# Variants of a minibinder against haloacid dehalogenase

The target was haloacid dehalogenase.

Target sequence: MQYLALACDYDGTLARDGVVSPQTIDALERLRASGRKLILVTGRLLEDLQETFPRLDLFTSVVAENGALVYRPADATEQLLGEAPPRQFIQALQKRGVTPLSTGRVIVASLHPHETTIVDVINKLGLERQVIFNKEAVMVLPTGVNKGTGLAVALHQLKLSAHNVVGIGDAENDHSFLSLCAYAVAVANALPSLKEQADYTTKADHGDGVTELIEQLLANDS

Starting binder sequence: MTEEELQELLRQIRALSRIMRRITRRIASPKTGGLDKRELRKELAVVRAMINAKAQIYFKEVIR

The two are predicted to dock like this:
Amino acid sequence: MQYLALACDYDGTLARDGVVSPQTIDALERLRASGRKLILVTGRLLEDLQETFPRLDLFTSVVAENGALVYRPADATEQLLGEAPPRQFIQALQKRGVTPLSTGRVIVASLHPHETTIVDVINKLGLERQVIFNKEAVMVLPTGVNKGTGLAVALHQLKLSAHNVVGIGDAENDHSFLSLCAYAVAVANALPSLKEQADYTTKADHGDGVTELIEQLLANDS
Amino acid sequence: MTEEELQELLRQIRALSRIMRRITRRIASPKTGGLDKRELRKELAVVRAMINAKAQIYFKEVIR
Repeated sequence: MQYLALACDYDGTLARDGVVSPQTIDALERLRASGRKLILVTGRLLEDLQETFPRLDLFTSVVAENGALVYRPADATEQLLGEAPPRQFIQALQKRGVTPLSTGRVIVASLHPHETTIVDVINKLGLERQVIFNKEAVMVLPTGVNKGTGLAVALHQLKLSAHNVVGIGDAENDHSFLSLCAYAVAVANALPSLKEQADYTTKADHGDGVTELIEQLLANDS
Repeated sequence: MTEEELQELLRQIRALSRIMRRITRRIASPKTGGLDKRELRKELAVVRAMINAKAQIYFKEVIR
């Protein structure tokens, strides 16, 4: 058995429109029953993921908040891979009229055009944080944190070598964690750039693609 | 969500943000009495809740 764990993105990979099919759930259960570990790797806030996906119990570890949080469903432990947002930081943003503000365990999110104000506050308080964008969302993360660095922490805690990990994803922010995995897989609906990085592209989209990979792992004992 | 739906959601958030800023300026004004400030703070709380609810939808679409 070469591959001891599957590291899997949620949105656009495991899930379609936030939903994981019963067939994909069955495949995850079978992979877990084989003695392999499941690791979820997502940009989502933990509370959002918990509201959206009721089967986090299948996963040994969850990398949430784009790599800033490691959560273990079995005992509900959380490890922050950075400081929680300092109260002083949140208060300074509010005082400057930055709204909306969404906070997870570690990340802070707001909207364009607040990014210059946010950067100014980061600099004035001497925080070690970066600002990243997706569309109009302005997200504040610890410097150097991504899905790959989060997965590395999760693997270390599980005493797993990256050489024994298969990864599957669909989007640009999956590049970092897929580059860590010994075998990188892109779902059929993945971005062309991710498919170019991948060792294999599934024939099926989303969770059907994840199921396809699981069937190959179970059949071939790779 | 379509790109058009996301843009409409942003327009709604921005409209509510303008209302929030107007209420905040009224609370800060020395012309506004204490009882009026109390009512304005209740209105502000409602507007902030609406912004947060709509922003949550937007963030769920883009923070993944």

Every structure and outcome here was predicted by computation, and none rests on measurement.

## Round 1

The starting binder, the first working design, received Leu10→Arg/Tyr58→Lys. Leu10, in helix 1, had rested against target Glu136. Tyr58, in helix 2, had covered target Leu111, Glu136 and Ala137 and hydrogen-bonded to the Glu136 backbone. If tested, this variant should come out far behind the working design. It could not be placed reliably on the target, perhaps because flexible, charged chains replaced nonpolar packing surfaces poorly.

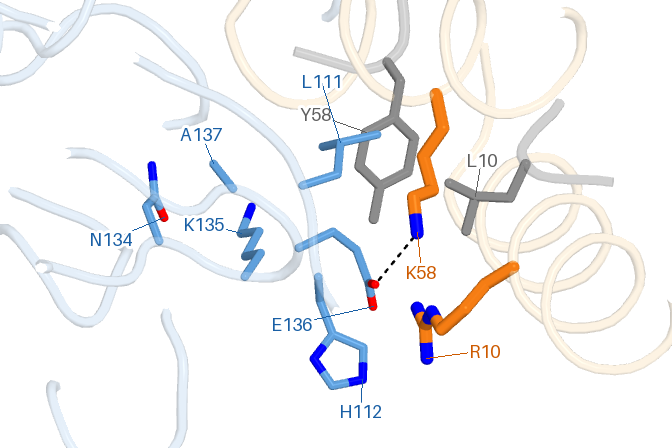
Leu10→Arg/Tyr58→Lys, with old side chains gray, new ones orange, and target residues, including Leu111, Glu136 and Ala137, blue. Here and below, any dashes link polar atoms that lie close in one sampled model; the text goes by what most predictions agree on, which may be fewer bonds.

## Round 2

Tyr58→Trp/Phe59→Leu/Lys60→Tyr altered consecutive helix 2 residues. Beside Tyr58, Phe59 had nestled among target Pro100, Ser102, Ala109, Ser110, Leu111 and Ala137, while Lys60 had formed salt bridges with target Asp48 and Glu51. Judged against the working design, the edits conferred greatly diminished predicted binding. No dependable arrangement emerged. Reshaping the aromatic pair may have spoiled its fit, although the lost charge could also have mattered.

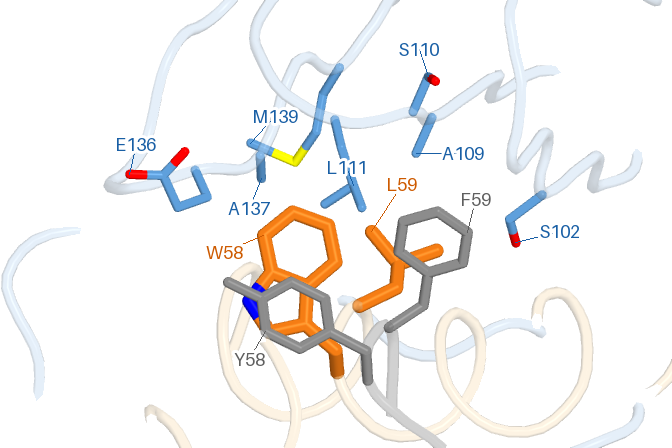
Tyr58→Trp/Phe59→Leu beside target Ala109, Leu111, Glu136 and Ala137.

## Round 3

Met20→Ser/Tyr58→Trp/Arg64→His changed the tyrosine and two distant sites. Met20, in helix 1, had touched target Thr99, and the terminal Arg64 had paired with target Asp11, close to the like-charged Arg44. The binding outlook was likely negative.

Ser20 made no lasting contact, and Trp58 kept the tyrosine's neighbors without its hydrogen bond. His64 met target Asp11 and Arg44 and formed a backbone hydrogen bond with Gly43. Binder Ile13 and Phe59 both lost target Leu111, suggesting that the larger ring disturbed nearby packing.

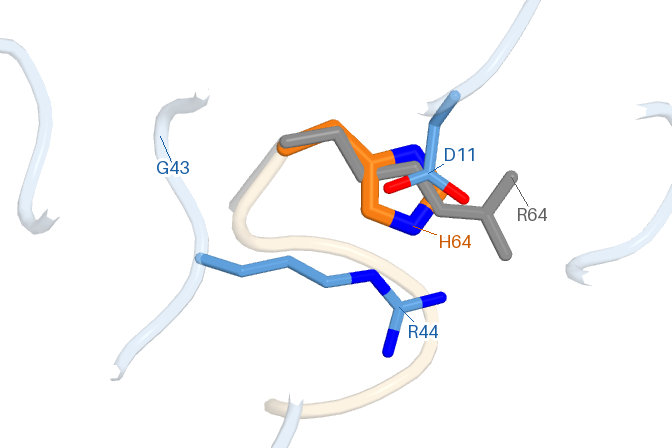
Arg64→His with target Asp11, Gly43 and Arg44.

## Round 4

Arg14→Lys/Tyr58→Asp replaced two partners of target Glu136, with which Arg14 had formed a salt bridge from helix 1. Our calculations indicated that the pair strongly disfavored complex formation relative to the working design. The binder's placement was uncertain. Since lysine preserved the charge, the likelier cause was aspartate, which removed a ring and brought an acid toward the target's glutamate.

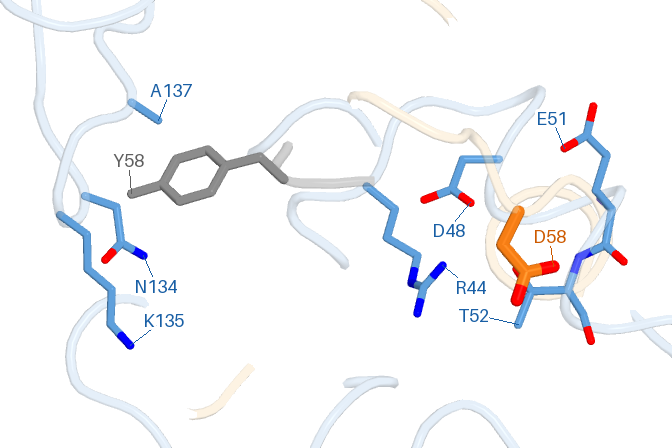
Tyr58→Asp, laid onto the working design's pose, with target residues including Asn134, Lys135 and Ala137.

## Round 5

Next came Met20→Lys/Gln56→Lys. Met20 had leaned on target Thr99, and Gln56, in helix 2, had grazed target Ser102. If tested, this variant should come out about level with the working design. Lys20 only brushed target Thr99, as Lys56 did target Glu47 and Glu51, and binder Lys60 lost its bridge to target Asp48. The new charges probably stayed largely in water, and neither was kept.

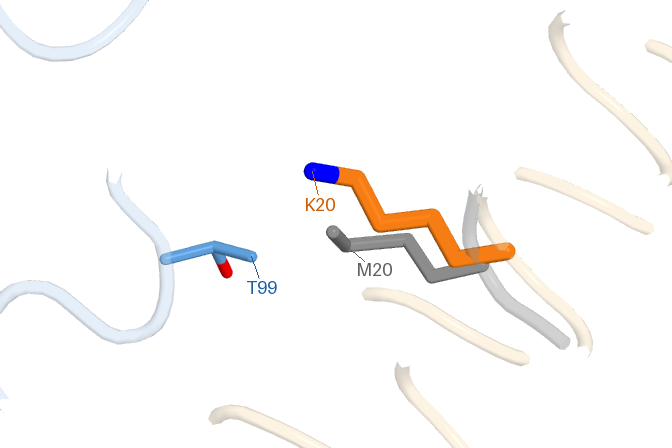
Met20→Lys beside target Thr99.

## Round 6

Ser17→Gln/Ile51→Arg/Lys60→Thr spanned both helices. Ser17 had lacked a regular partner, Ile51 had lain against target Pro100, and Lys60 had bridged target Asp48 and Glu51. Judged against the working design, the set conferred essentially no change in predicted binding, and it was not retained.

Arg51 kept Pro100 and hydrogen-bonded to target Thr99, Gln17 skimmed the same loop, and Thr60 scarcely reached Asp48. Gains at the loop may have offset the lost salt bridges, or those bridges may have contributed little.

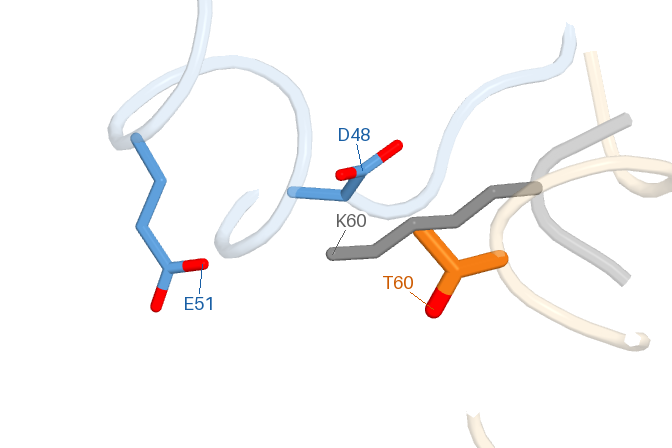
Lys60→Thr with target Asp48 and Glu51.

## Round 7

Ile51→Arg/Arg64→Tyr replaced the binder's contacts with target Pro100 and Asp11 at these two positions. Against the working design, the binding outlook was likely negative. Arg51 again bonded to target Thr99, while Tyr64 left Asp11 for target Gly43, Leu45, Ile107, Ala109 and Met139 and hydrogen-bonded to Ser102. Binder Ile13 and Met20 lost their packing, so accommodating the ring may have compromised the fit elsewhere.

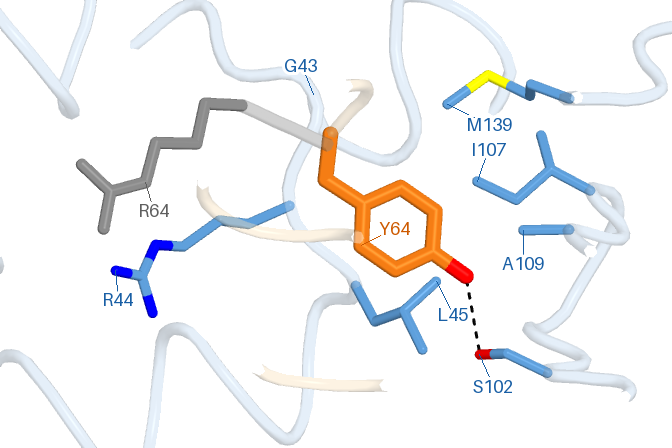
Arg64→Tyr among target Gly43, Leu45, Ser102, Ile107, Ala109 and Met139.

## Round 8

Tyr58→Phe/Arg64→Leu exchanged the tyrosine bonded to the target's Glu136 backbone and the arginine paired with its Asp11. Our calculations indicated that these edits strongly disfavored complex formation compared with the working design. No trustworthy complex was obtained. Phenylalanine lacks only tyrosine's hydroxyl, hinting that this group mattered, but its effect could not be separated from that of Leu64.

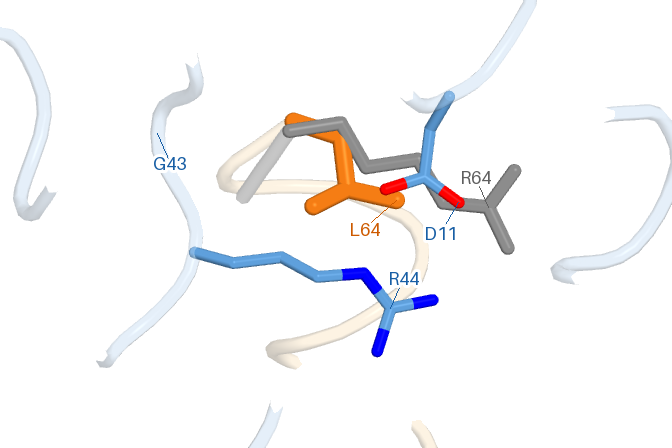
Arg64→Leu near target Asp11, Gly43 and Arg44.

## Round 9

Tyr58→Lys/Val62→Tyr altered the end of helix 2, where Val62, a turn beyond the tyrosine, had touched target Asn134 and Lys135 and bonded to Asn134 through its backbone. If tested, the variant should fall far behind the working design. Its contacts could not be assigned reliably. As in round 1, losing the ring over target Leu111 was a plausible cause.

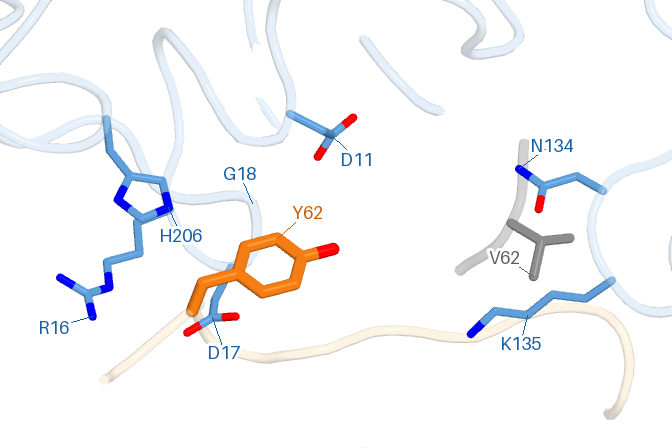
Val62→Tyr, superimposed on the working design's pose, with target residues including Asn134 and Lys135.

## Round 10

Leu35→Gly/Arg48→Val changed two helix 2 residues that had made no consistent contact with the target. The binding outlook was likely positive, and the variant became the working design. Neither new residue engaged the target steadily, and binder Lys60 lost its bridge to target Asp48, so the contacts did not explain the gain.

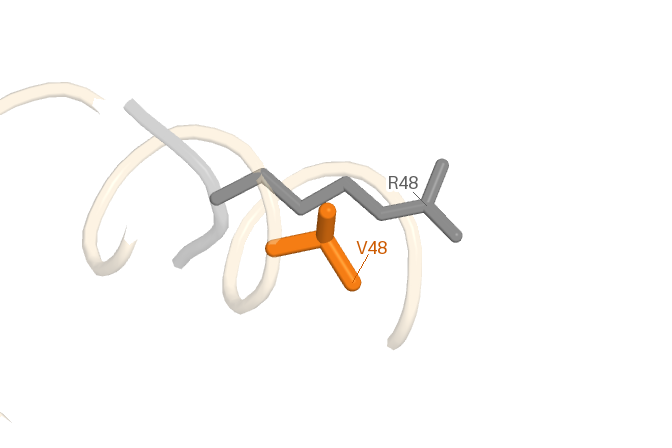
Arg48→Val, with no target residue near enough to be drawn.

## Round 11

Leu10→Ile/Gln56→Glu/Arg64→Val followed. In the working design, Leu10 had touched target Glu136, Gln56 had hydrogen-bonded to target Ser102, and Arg64 had bridged target Asp11 while pressing against Arg44. Judged against that design, the edits conferred improved predicted binding, and all were carried forward.

Ile10 added contact with target Leu111, Glu56 had no stable partner, and Val64 still touched Asp11. Better nonpolar packing and relief of repulsion from Arg44 may have outweighed the lost polar bonds.

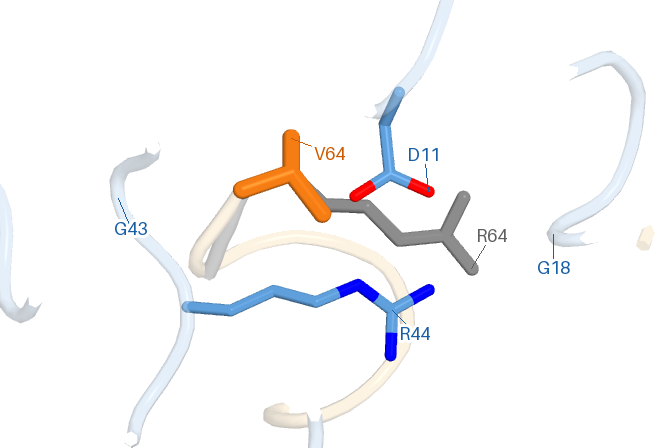
Arg64→Val with target Asp11, Gly18, Gly43 and Arg44.

## Round 12

Glu3→Ala/Arg14→Pro/Val64→Phe involved helix 1 and the tail. Glu3 and Arg14 had formed salt bridges with target Lys135 and Glu136, respectively, and Val64 had rested on target Asp11. Our calculations indicated that the combination strongly disfavored complex formation relative to the working design. No reliable placement was found. Proline probably disrupted the helix, although the missing charges and bulkier tail could have contributed.

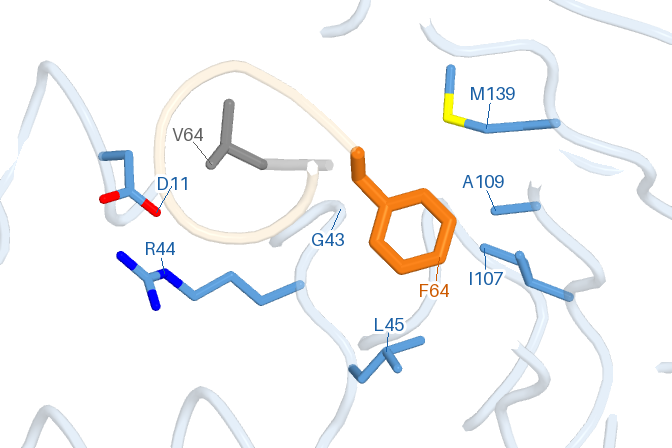
Val64→Phe, laid onto the working design's pose, with target residues including Asp11, Arg44 and Met139.

## Round 13

Arg14→Tyr/Ile23→Leu lay within helix 1. Arg14 had paired with target Glu136, whereas Ile23 had no regular target partner. If tested, this variant should come out behind the working design. Tyr14 lay against target His112 and Glu136 and hydrogen-bonded to both, but binder Tyr58 lost target Ala137. Neutral hydrogen bonds apparently did not make up for the charge pair.

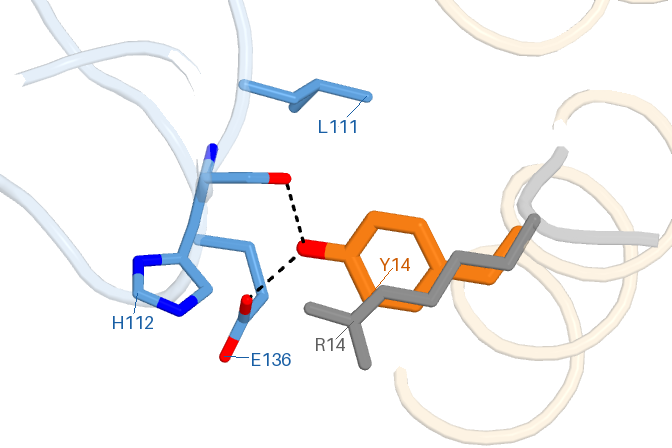
Arg14→Tyr beside target Leu111, His112 and Glu136.

## Round 14

Met20→Gln/Ala55→Gly changed residues that had rested on target Thr99 and Pro100, respectively. Judged against the working design, the pair conferred improved binding in the model, and both edits were adopted.

Gln20 hydrogen-bonded to target Thr99 and the Gly97 backbone, while Gly55 only grazed Pro100. Binder Val48 now reached Thr99, and binder Asn52 bonded to the target's Leu101 backbone. The amide plausibly suited this loop's polar groups, and glycine may have let helix 2 settle closer.

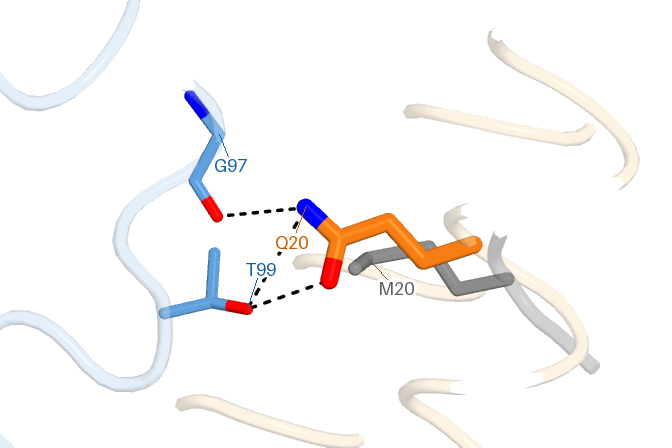
Met20→Gln with target Gly97 and Thr99.

## Round 15

Arg14→Tyr/Gln20→Met/Val46→Glu spanned both helices. Arg14 had held target Glu136 and the His112 backbone, Gln20 had bonded to target Gly97 and Thr99, and Val46 had no lasting target contact. Against the working design, the binding outlook was likely negative, by a wide margin.

Tyr14 offered hydrogen bonds but no salt bridge, Met20 merely brushed the loop, and Glu46 found no partner. Binder Val48 also lost target Thr99. Weakening two polar attachments together probably accounted for the decline.

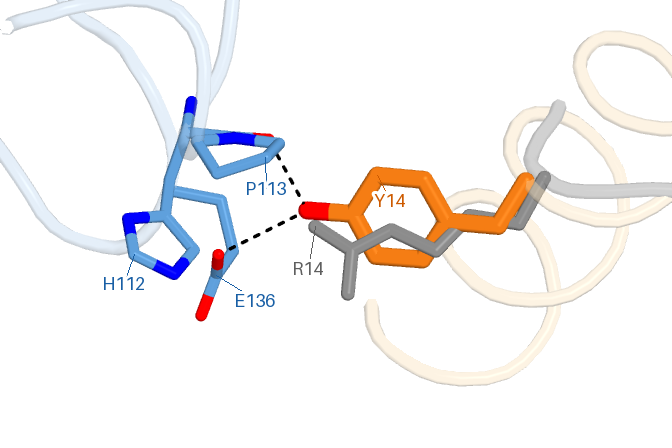
Arg14→Tyr near target His112, Pro113 and Glu136.

## The final design and what the target favors

The best design came from round 14 and was predicted to bind far better than the start. It carried Leu10→Ile/Met20→Gln/Leu35→Gly/Arg48→Val/Ala55→Gly/Gln56→Glu/Arg64→Val.

Final binder sequence: MTEEELQELIRQIRALSRIQRRITRRIASPKTGGGDKRELRKELAVVVAMINAKGEIYFKEVIV

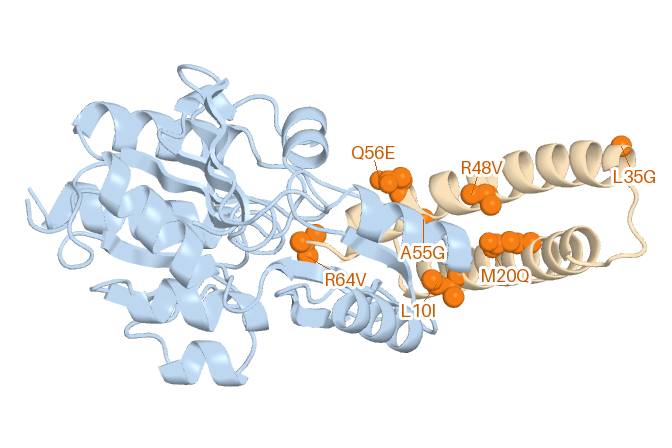
The final complex, with the target pale blue, the binder pale orange, and side chains that differ from the start as orange spheres.

The predictions favored an aromatic center on the binder: Phe59 against the target's Pro100 and Ala109–Leu111 strand, and Tyr58 over target Leu111 and Ala137, hydrogen-bonded to the Glu136 backbone. Around it, they favored a positive Arg14 for target Glu136, a nonpolar Ile10 for target Leu111, and an amide at position 20 for target Gly97 and Thr99. Compact residues at binder positions 48 and 55 suited that same loop, and a small, neutral Val64 suited the space beside target Asp11 and Arg44.

Every variant that replaced binder Tyr58 or Arg14, or put a ring at position 64, was predicted to fare worse, even where it made new contacts. Binder positions 51, 56 and 60 appeared more tolerant. Because edits always came in groups, these preferences for individual positions remain inferences.